A minibinder for a Penicillium cell wall galactomannoprotein

A tyrosine stood out at one end of the helical binding site on this Penicillium cell wall galactomannoprotein, offering both a ring to lean on and a hydroxyl for hydrogen bonds. From there the surface ran past alanines, histidines and arginines to an acidic patch.

The target sequence was: MQFKLSTIVGLLAVASPALAVDAVSRIDGFTVLAKDVQTTANSIELTNALSKASDTIDRFYKLHNAERLAKNDLARKGEALAADQQQAACNSFTNYASAATDMLNTVKEKQVDVELVGKGYQMAAHLRALEGVNDDFADLLTELLAPSCGSSLADTIKDLDKLLTSTKKAYTYGLP

The starting minibinder, 63 residues long, was: SERRRRRRERRREEAQALLEEMRANPDDGDDNPDLMKLFLDLAGDDPDDPEIWRLLFDYLASQ

Predicted starting complex, target first:
């Protein structure tokens, strides 16, 4: 996989012990994964919906699993960040929120095709998983980044959570 | 802590939803292994919650 190989090479090129728990690097990884989900979801059409919905769900798992592992790693370390690192992480999270917004809008647009091939309940389960992990990660980010990011971070978190919850609810209730 | 209690309740609700979906969709190929993976992720996030493990054991006993 070109993406997986590129990600591994990028992490190995930067992966000193100090950078293994770097919030910026982890959040930038979420952005790459969210764009990958969006691209795969955007390719869903009725003629390919079973395989492409399945592919989209697999890539969606990679995103929320990466977020779950990053939350656990960063929470375990519990280290305060320097002010410039806080600002860089705020910028990275803003980029992630934008990519995740595009991803969620695309996943919502494709609901008919996903539901028609019987994958709606799997998608709902993965959206619930992302919602839960994102809630936990947002709490951690607020603690780590609040000195530098203040209300801008809070607004970004709130807007993303609203869209995520809305997208989850659409798939949970299914098509009328 | 109230926050920890709320998270535990949310995980229990999500775990129950996963098991209900798995019961409703038996032997459908890749879907149940995928949902079980999500369930085990939840269990790993709070390994001391006996309710999550009890839900799993009840599901396995019913198979």
């Amino acid at each position: 996989m070109q993406f997986k190989l590129s990600t591994i090479v990028g992490l190995l090129a930067v992966a000193s012990p100090a950078l293994a728990v770097d919030a910026v690097s982890r959040i930038d990884g979420f952005t790459v994964l969210a764009k990958d989900v969006q691209t795969t979801a955007n390719s869903i059409e009725l003629t390919n919906a079973l395989s492409k919905a399945s592919d989209t769900i697999d890539r969606f798992y990679k995103l929320h699993n990466a977020e779950r592992l990053a939350k656990n790693d960063l929470a375990r370390k519990g280290e305060a960040l320097a002010a410039d690192q806080q600002q860089a992480a705020c910028n990275s999270f803003t980029n992630y929120a934008s990519a995740a917004t595009d991803m969620l809008n695309t996943v919502k647009e494709k609901q008919v095709d996903v539901e028609l091939v019987g994958k709606g309940y799997q998608m709902a389960a993965h959206l619930r998983a992302l919602e839960g992990v994102n809630d936990d990660f947002a709490d951690l980010l607020t603690e780590l980044l609040a000195p530098s990011c203040g209300s801008s971070l809070a607004d970004t978190i709130k807007d993303l959570d609203k869209l995520l919850t809305s997208t989850k609810k659409a798939y949970t209730y299914g098509l009328p | 802590s109230e926050r920890r209690r709320r998270r535990r309740e949310r995980r229990r609700e999500e775990a129950q939803a996963l098991l209900e979906e798995m019961r409703a969709n038996p032997d459908d190929g890749d879907d149940n292994p995928d949902l079980m993976k999500l369930f085990l992720d939840l269990a790993g996030d709070d390994p001391d919650d006996p309710e999550i493990w009890r839900l799993l054991f009840d599901y396995l006993a019913s198979q």

All structures and outcomes here came from a structure prediction model, not from measurement, and real binding may differ.

The tyrosine was target Y121, and binder residues E21, N25, D28, D31 and L35 gathered around it. The binder's first helix presented R3, R7 and R10 to the target's acidic D135, D136, D139 and E143. Its second helix set L38 among target Y61, A125 and H126, and paired D41 and D45 with target R68. This design was the initial running best.

Trial 1 made the replacements E14D/L18M/L35R. Binder E14 had rested on target R128 and hydrogen-bonded to the backbone of A129, L18 had grazed target A125, and L35 had lain against target Y121. Computed binding hardly moved, and the starting design stayed. In a shifted pose, D14 paired with target K168 but came near the like charge of E131, M18 met target A125 and R128, and R35 still touched Y121. Gains and losses may have cancelled.

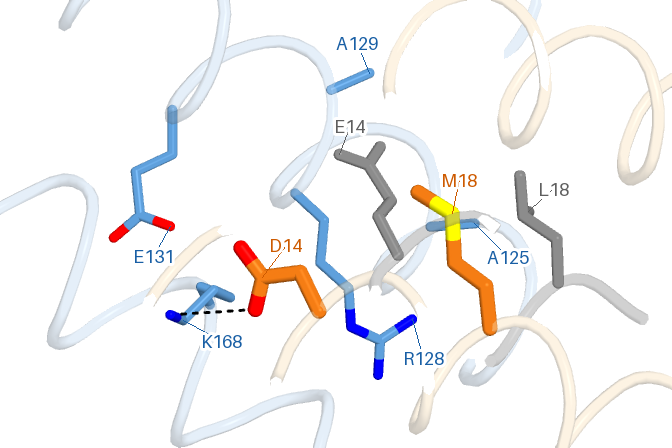
E14D/L18M beside target A125, R128, E131 and K168, with old side chains gray, new ones orange and target residues blue. Each close-up shows one of several predicted models, with close polar atoms joined by dashes; the text follows the consensus of the predictions, so the two can differ.

In trial 2, K37Y/L38N changed neighbors on the second helix that both touched target Y61, with L38 also reaching A125 and H126. Computed binding went down sharply, and the pair was dropped. The variant could not be placed reliably on the target. A polar amide in the leucine's partly aromatic niche was a plausible cause, though the new tyrosine could have contributed.

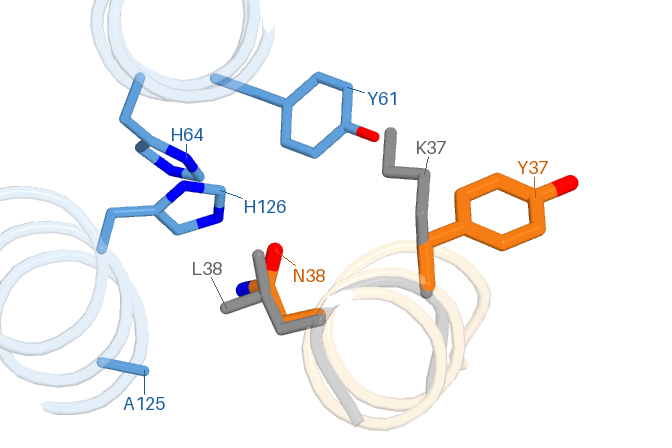
K37Y/L38N, overlaid on the earlier pose, with target Y61, H64, A125 and H126.

Trial 3 tested L35E alone, putting a carboxylate where leucine had leaned on target Y121. The result was a large fall in computed binding, so leucine stayed. E35 still touched the tyrosine, but nearby binder D31 lost its hydrogen bond to it and its salt bridge to target K119. Since arginine had been tolerated here in the first trial, the trouble was probably negative charge in particular, added beside the binder's D31 and D34.

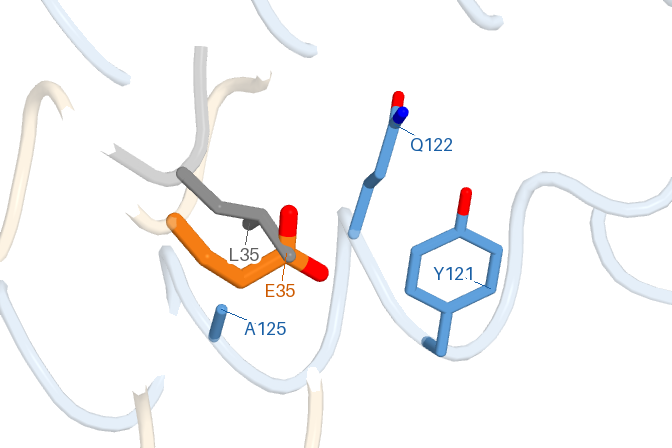
L35E with target Y121, Q122 and A125.

Trial 4, D31G, removed the side chain that paired with target K119 and both hydrogen-bonded to and rested against Y121 and Q122. Computed binding went up, and this became the running best. Glycine only brushed Y121 and Q122, but binder A17, D34 and L35 now settled against target R128, H126 and A125, respectively. The aspartate, for all its polar contacts, may have kept the helices from seating closely.

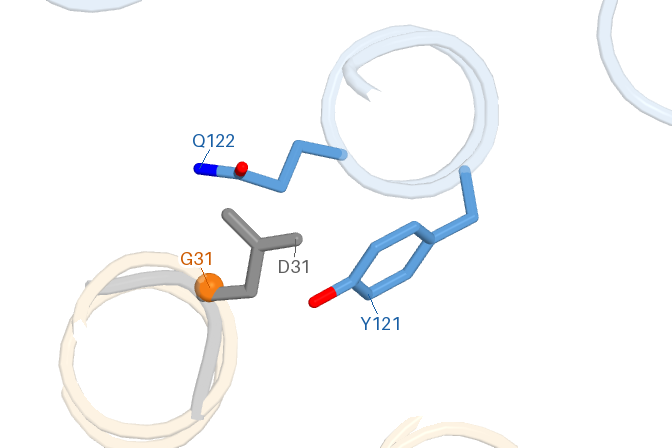
D31G beside target Y121 and Q122, with the old binder overlaid on the new pose.

G44N, in trial 5, added an amide at a second-helix position with no lasting target contact. Computed binding stayed about level, and the replacement was not kept. The asparagine found no steady partner either, which presumably explained the indifference.

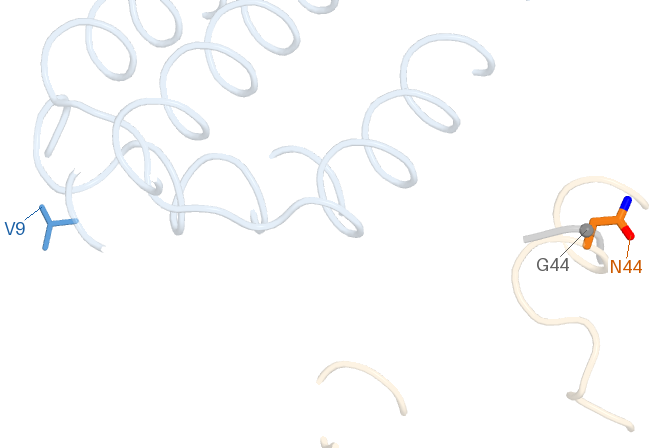
G44N, with target V9 drawn.

Trial 6 trimmed two first-helix glutamates with E20A/E21A. E20 had made no regular contact, whereas E21 had lain against target Y121. Up went computed binding, and both alanines joined the running best. A20 remained out of contact, A21 only skimmed the tyrosine, and binder D34 stopped resting on target H126, so the contacts did not explain the gain. Alanine's preference for helices or the removal of negative charge might have helped.

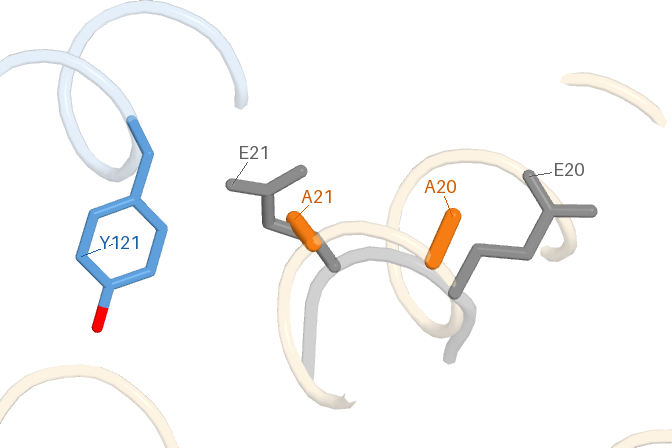
E20A/E21A with target Y121.

Trial 7 combined E14Q/L38I/F57G. E14 had touched target R128, L38 had sat among target Y61, A125 and H126, and F57, on the binder's third helix, had no steady target partner. Computed binding went down, and none was retained. Q14 stayed on R128, while I38 exchanged Y61 for target H64. The branched isoleucine may have fitted less well, or glycine may have weakened the third helix.

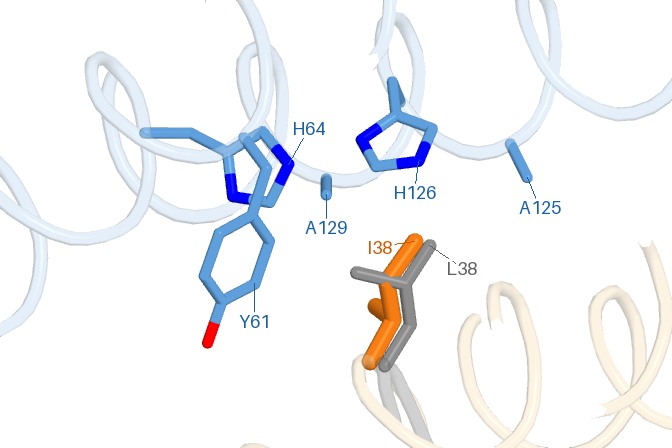
L38I among target Y61, H64, A125, H126 and A129.

In trial 8, E14P/D41E altered the glutamate on target R128 and the aspartate that hydrogen-bonded to target Y61 and paired with R68. Computed binding dropped steeply, leaving the running best unchanged. Yet P14 still touched R128, and E41 preserved the aspartate's interactions while also resting on Y61. With no explanation in the contacts, suspicion fell on the proline, which lacks the backbone hydrogen needed in the middle of a helix.

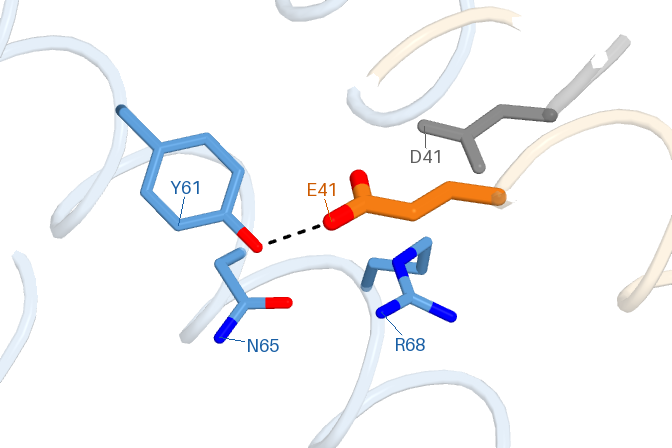
D41E with target Y61, N65 and R68.

Trial 9 brought R7H/E14H/K37R. R7 had formed salt bridges with target D136 and D139, E14 had touched target R128, and K37 had leaned on target Y61. There was little change in computed binding, and the set was left behind. H7 hydrogen-bonded to the same aspartates, H14 lay against target R128 and A129, and R37 kept Y61, although binder A17 lost R128. Each newcomer seemed an adequate stand-in.

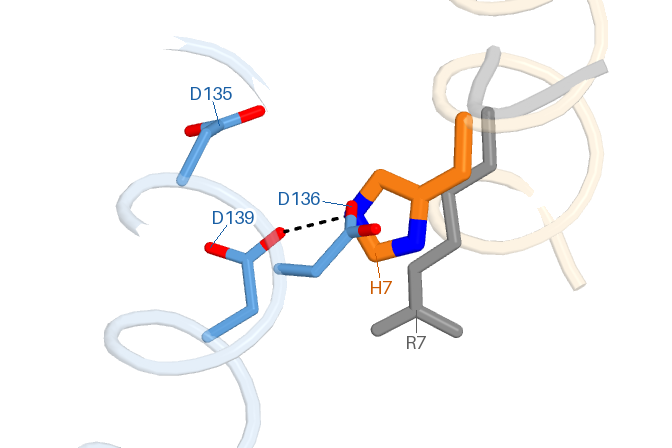
R7H facing target D135, D136 and D139.

Trial 10 took K37R by itself, at the lysine lying on target Y61. Computed binding was essentially unchanged, so lysine remained. Arginine touched the same ring, and new contacts from binder E14 to target A129 and binder D34 to target H126 brought no clear benefit. Either long, basic side chain apparently served against the aromatic face.

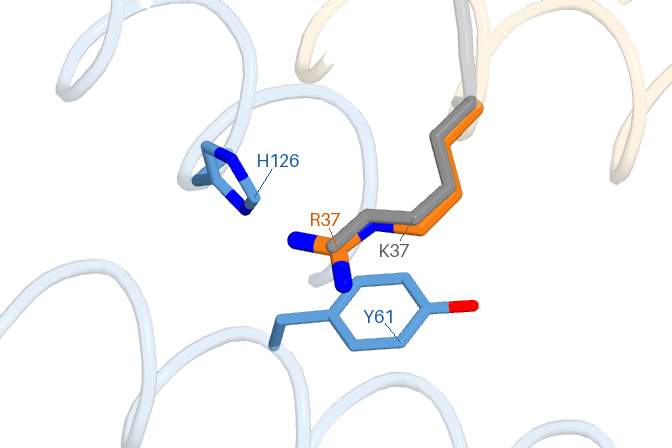
K37R beside target Y61 and H126.

Trial 11 paired R3E/L38F. R3 had rested on target D139 and formed a salt bridge with E143, while L38 occupied its niche by target Y61, A125 and H126. Computed binding went far down, and the variant was discarded with no dependable pose. Either replacement could have done it: one aimed an acid at an acidic patch, and the other put a rigid ring in a space that suited leucine.

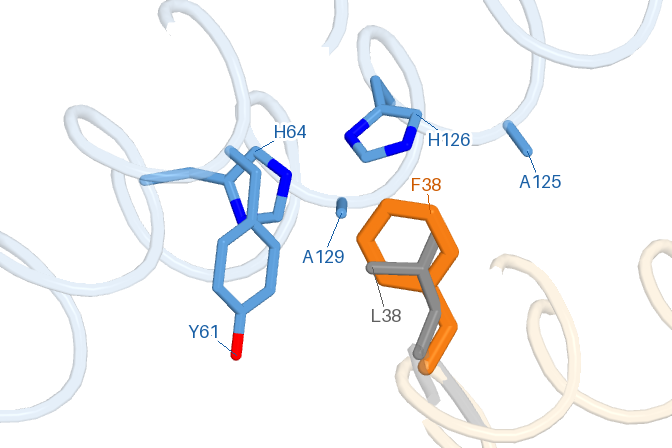
L38F, overlaid on the earlier pose, with target Y61, H64, A125, H126 and A129.

In trial 12 the replacements were R7H/Q16R/N32V. R7 had paired with target D136 and D139, Q16 had no persistent contact, and N32 had just reached target Y121. This time computed binding rose, and all three entered the running best. H7 hydrogen-bonded to both aspartates, R16 had no steady partner, and V32 remained at the tyrosine's fringe. The contacts offered no clear cause. R7H had already appeared in a neutral combination, so a change in charge or local structure from the other two was possible, but none was tested alone.

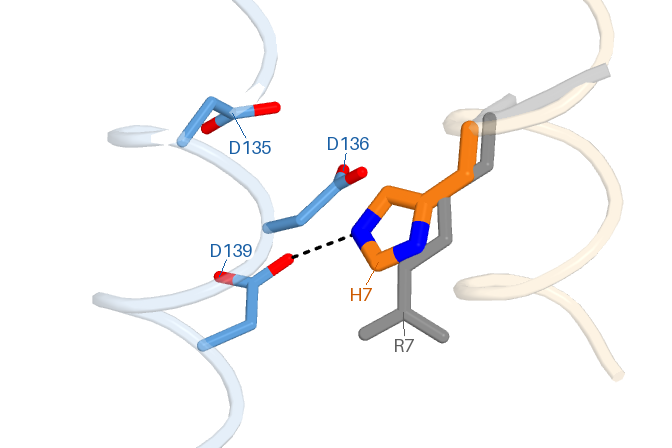
R7H with target D135, D136 and D139.

Trial 13 exchanged amide and acid through N25D/D34N. N25, in the loop, had touched target Y121, and D34 had hydrogen-bonded to target Q122 and H126. A large drop in computed binding ruled the pair out. D25 gained a hydrogen bond to Y121, while N34 kept the bond to H126 but lost that to Q122. Binder D30 engaged target K119 and Q122, but binder D28 and L35 no longer rested on Y121 and A125, respectively. The new polar contacts perhaps came at the expense of close seating.

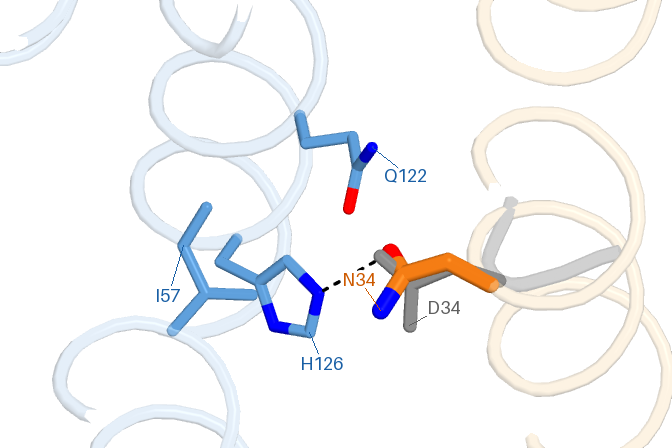
D34N with target I57, Q122 and H126.

Trial 14 introduced R6K/V32Q/L38F. R6 had by now formed salt bridges with target D135 and D139, V32 had grazed target Y121, and L38 still met target Y61, A125 and H126. Computed binding fell heavily, and nothing was carried forward. No trustworthy pose emerged. Both variants bearing F38 had now behaved this way, which suggested that the ring was too bulky, although each carried other replacements.

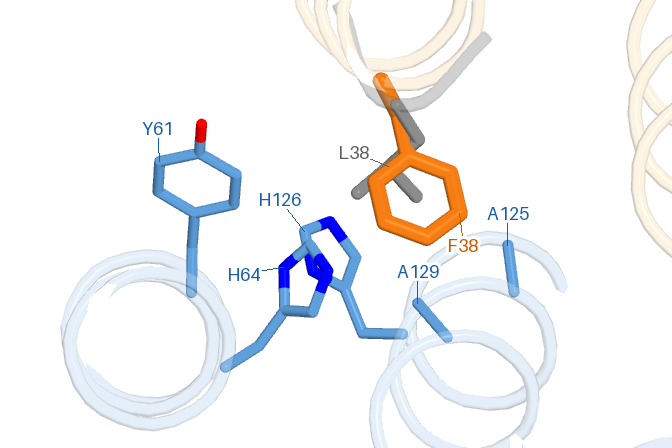
L38F, superimposed on the earlier pose, among target Y61, H64, A125, H126 and A129.

R3H/E14M/D28F made up trial 15. R3 had contacted target D139 and E143, E14 had touched target R128, and D28 had lain against target Y121 and hydrogen-bonded to it. Computed binding went down a long way, and the running best stood. The binder's position was too uncertain to read contacts from. Losing a full positive charge at one end and a hydrogen bond acceptor at the other may have loosened both ends together.

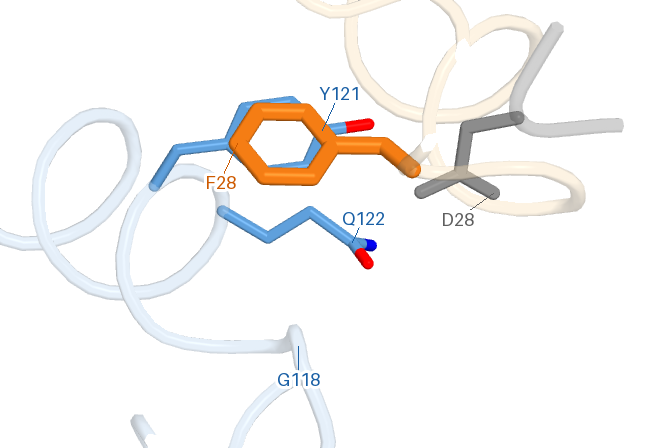
D28F, overlaid on the earlier pose, near target G118, Y121 and Q122.

Trial 16 changed the same residues, with the same original partners, through R3K/E14L/D28L. Computed binding declined, and these too were set aside. K3 preserved the salt bridge to target E143, and L14 lay on target R128 and A129, but L28 lost hold of target Y121. Binder A17 also left R128, while binder D30 paired with target K119. Keeping the positive charge may have limited the damage, with the missing bond to the tyrosine a likely remaining cost.

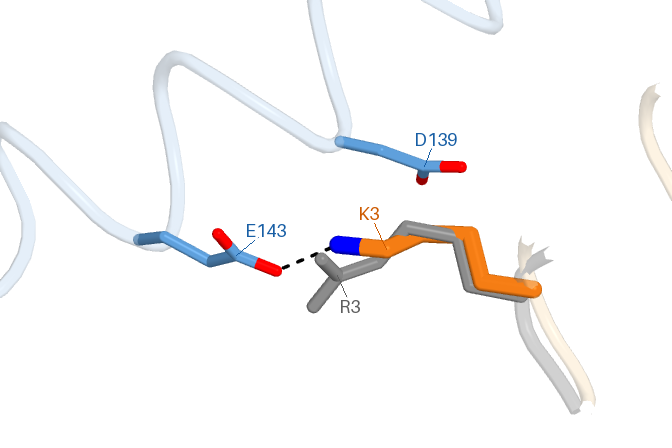
R3K beside target D139 and E143.

In trial 17, D30T/G31Q altered the start of the second helix, where D30 had lightly touched target K119 and Q122, and G31 target Y121 and Q122. Computed binding plunged, and the pair was rejected. The variant had no well-defined placement. Given the earlier gain from glycine, a side chain at position 31 may again have obstructed the approach, though the loss of D30 could also have mattered.

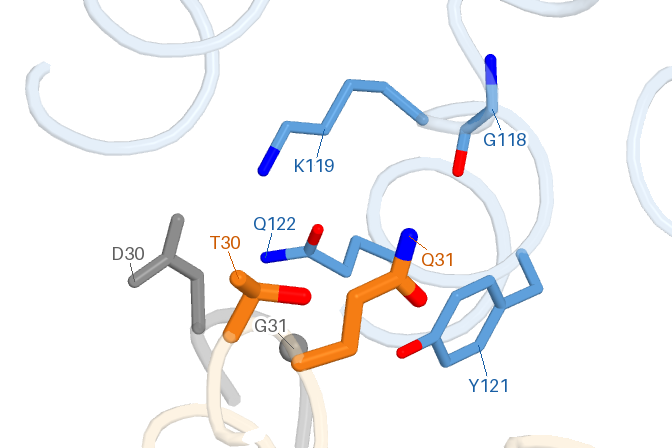
D30T/G31Q, overlaid on the earlier pose, with target G118, K119, Y121 and Q122.

Trial 18 applied K37R/L38V to the neighbors on target Y61, of which L38 also touched A125 and H126. Computed binding held roughly steady, and the running best was retained. Both new residues touched Y61, but the shorter valine no longer rested on A125 or H126. Binder D41 moved against Y61, and D45 traded a hydrogen bond to target N72 for a salt bridge to K71, near the like charge of D136. These adjustments may have offset the smaller hydrophobic contact.

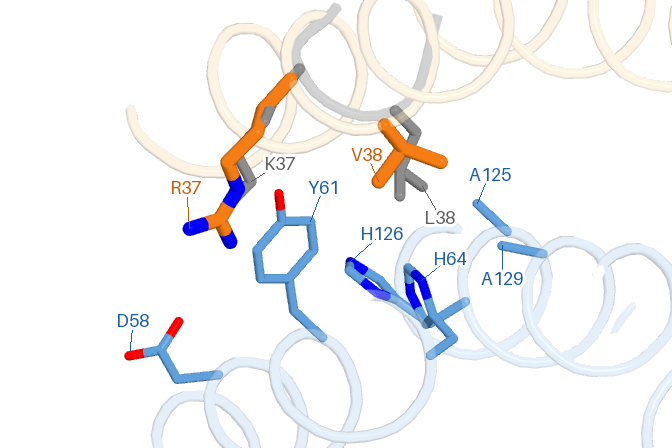
K37R/L38V with target Y61, H64, A125 and H126.

The best design overall was that of trial 12, carrying R7H/Q16R/E20A/E21A/D31G/N32V. Its computed binding was far above that of the start, and its interface was predicted with confidence.

Its sequence was: SERRRRHRERRREEARALLAAMRANPDDGDGVPDLMKLFLDLAGDDPDDPEIWRLLFDYLASQ

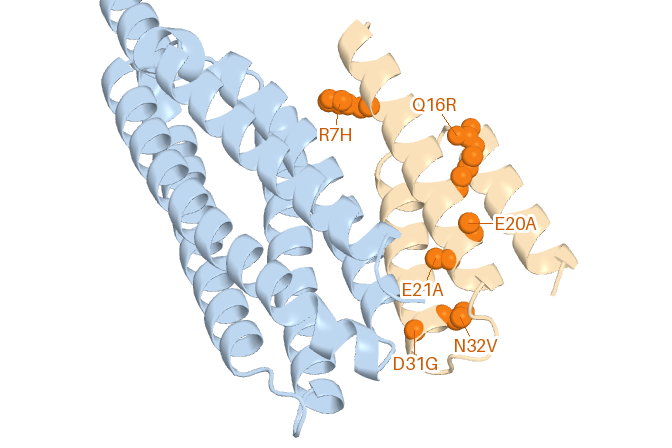
The final complex, with the target pale blue, the binder pale orange and side chains that differ from the start as orange spheres.

Taken together, the predictions favored basic or hydrogen-bonding side chains at binder positions 3, 6, 7 and 10, facing the target's acidic patch. Around target Y121, Q122 and H126, they favored N25, aspartates at 28 and 34, leucine at 35 and glycine at 31, the only replacement shown to help by itself. Alanines at 20 and 21 helped as a pair. Near target Y61, they accepted lysine or arginine at 37 and preferred a modest aliphatic residue at 38, with leucine retained and valine tolerated. Aspartates at 41 and 45 met target R68.

The clearest thing the predictions disfavored was an acid at binder position 35. On the weaker evidence of combined replacements, they also argued against phenylalanine or asparagine at 38, proline at 14, an acid at 3, a hydrophobic residue at 28, the N25D/D34N exchange and renewed bulk at 31.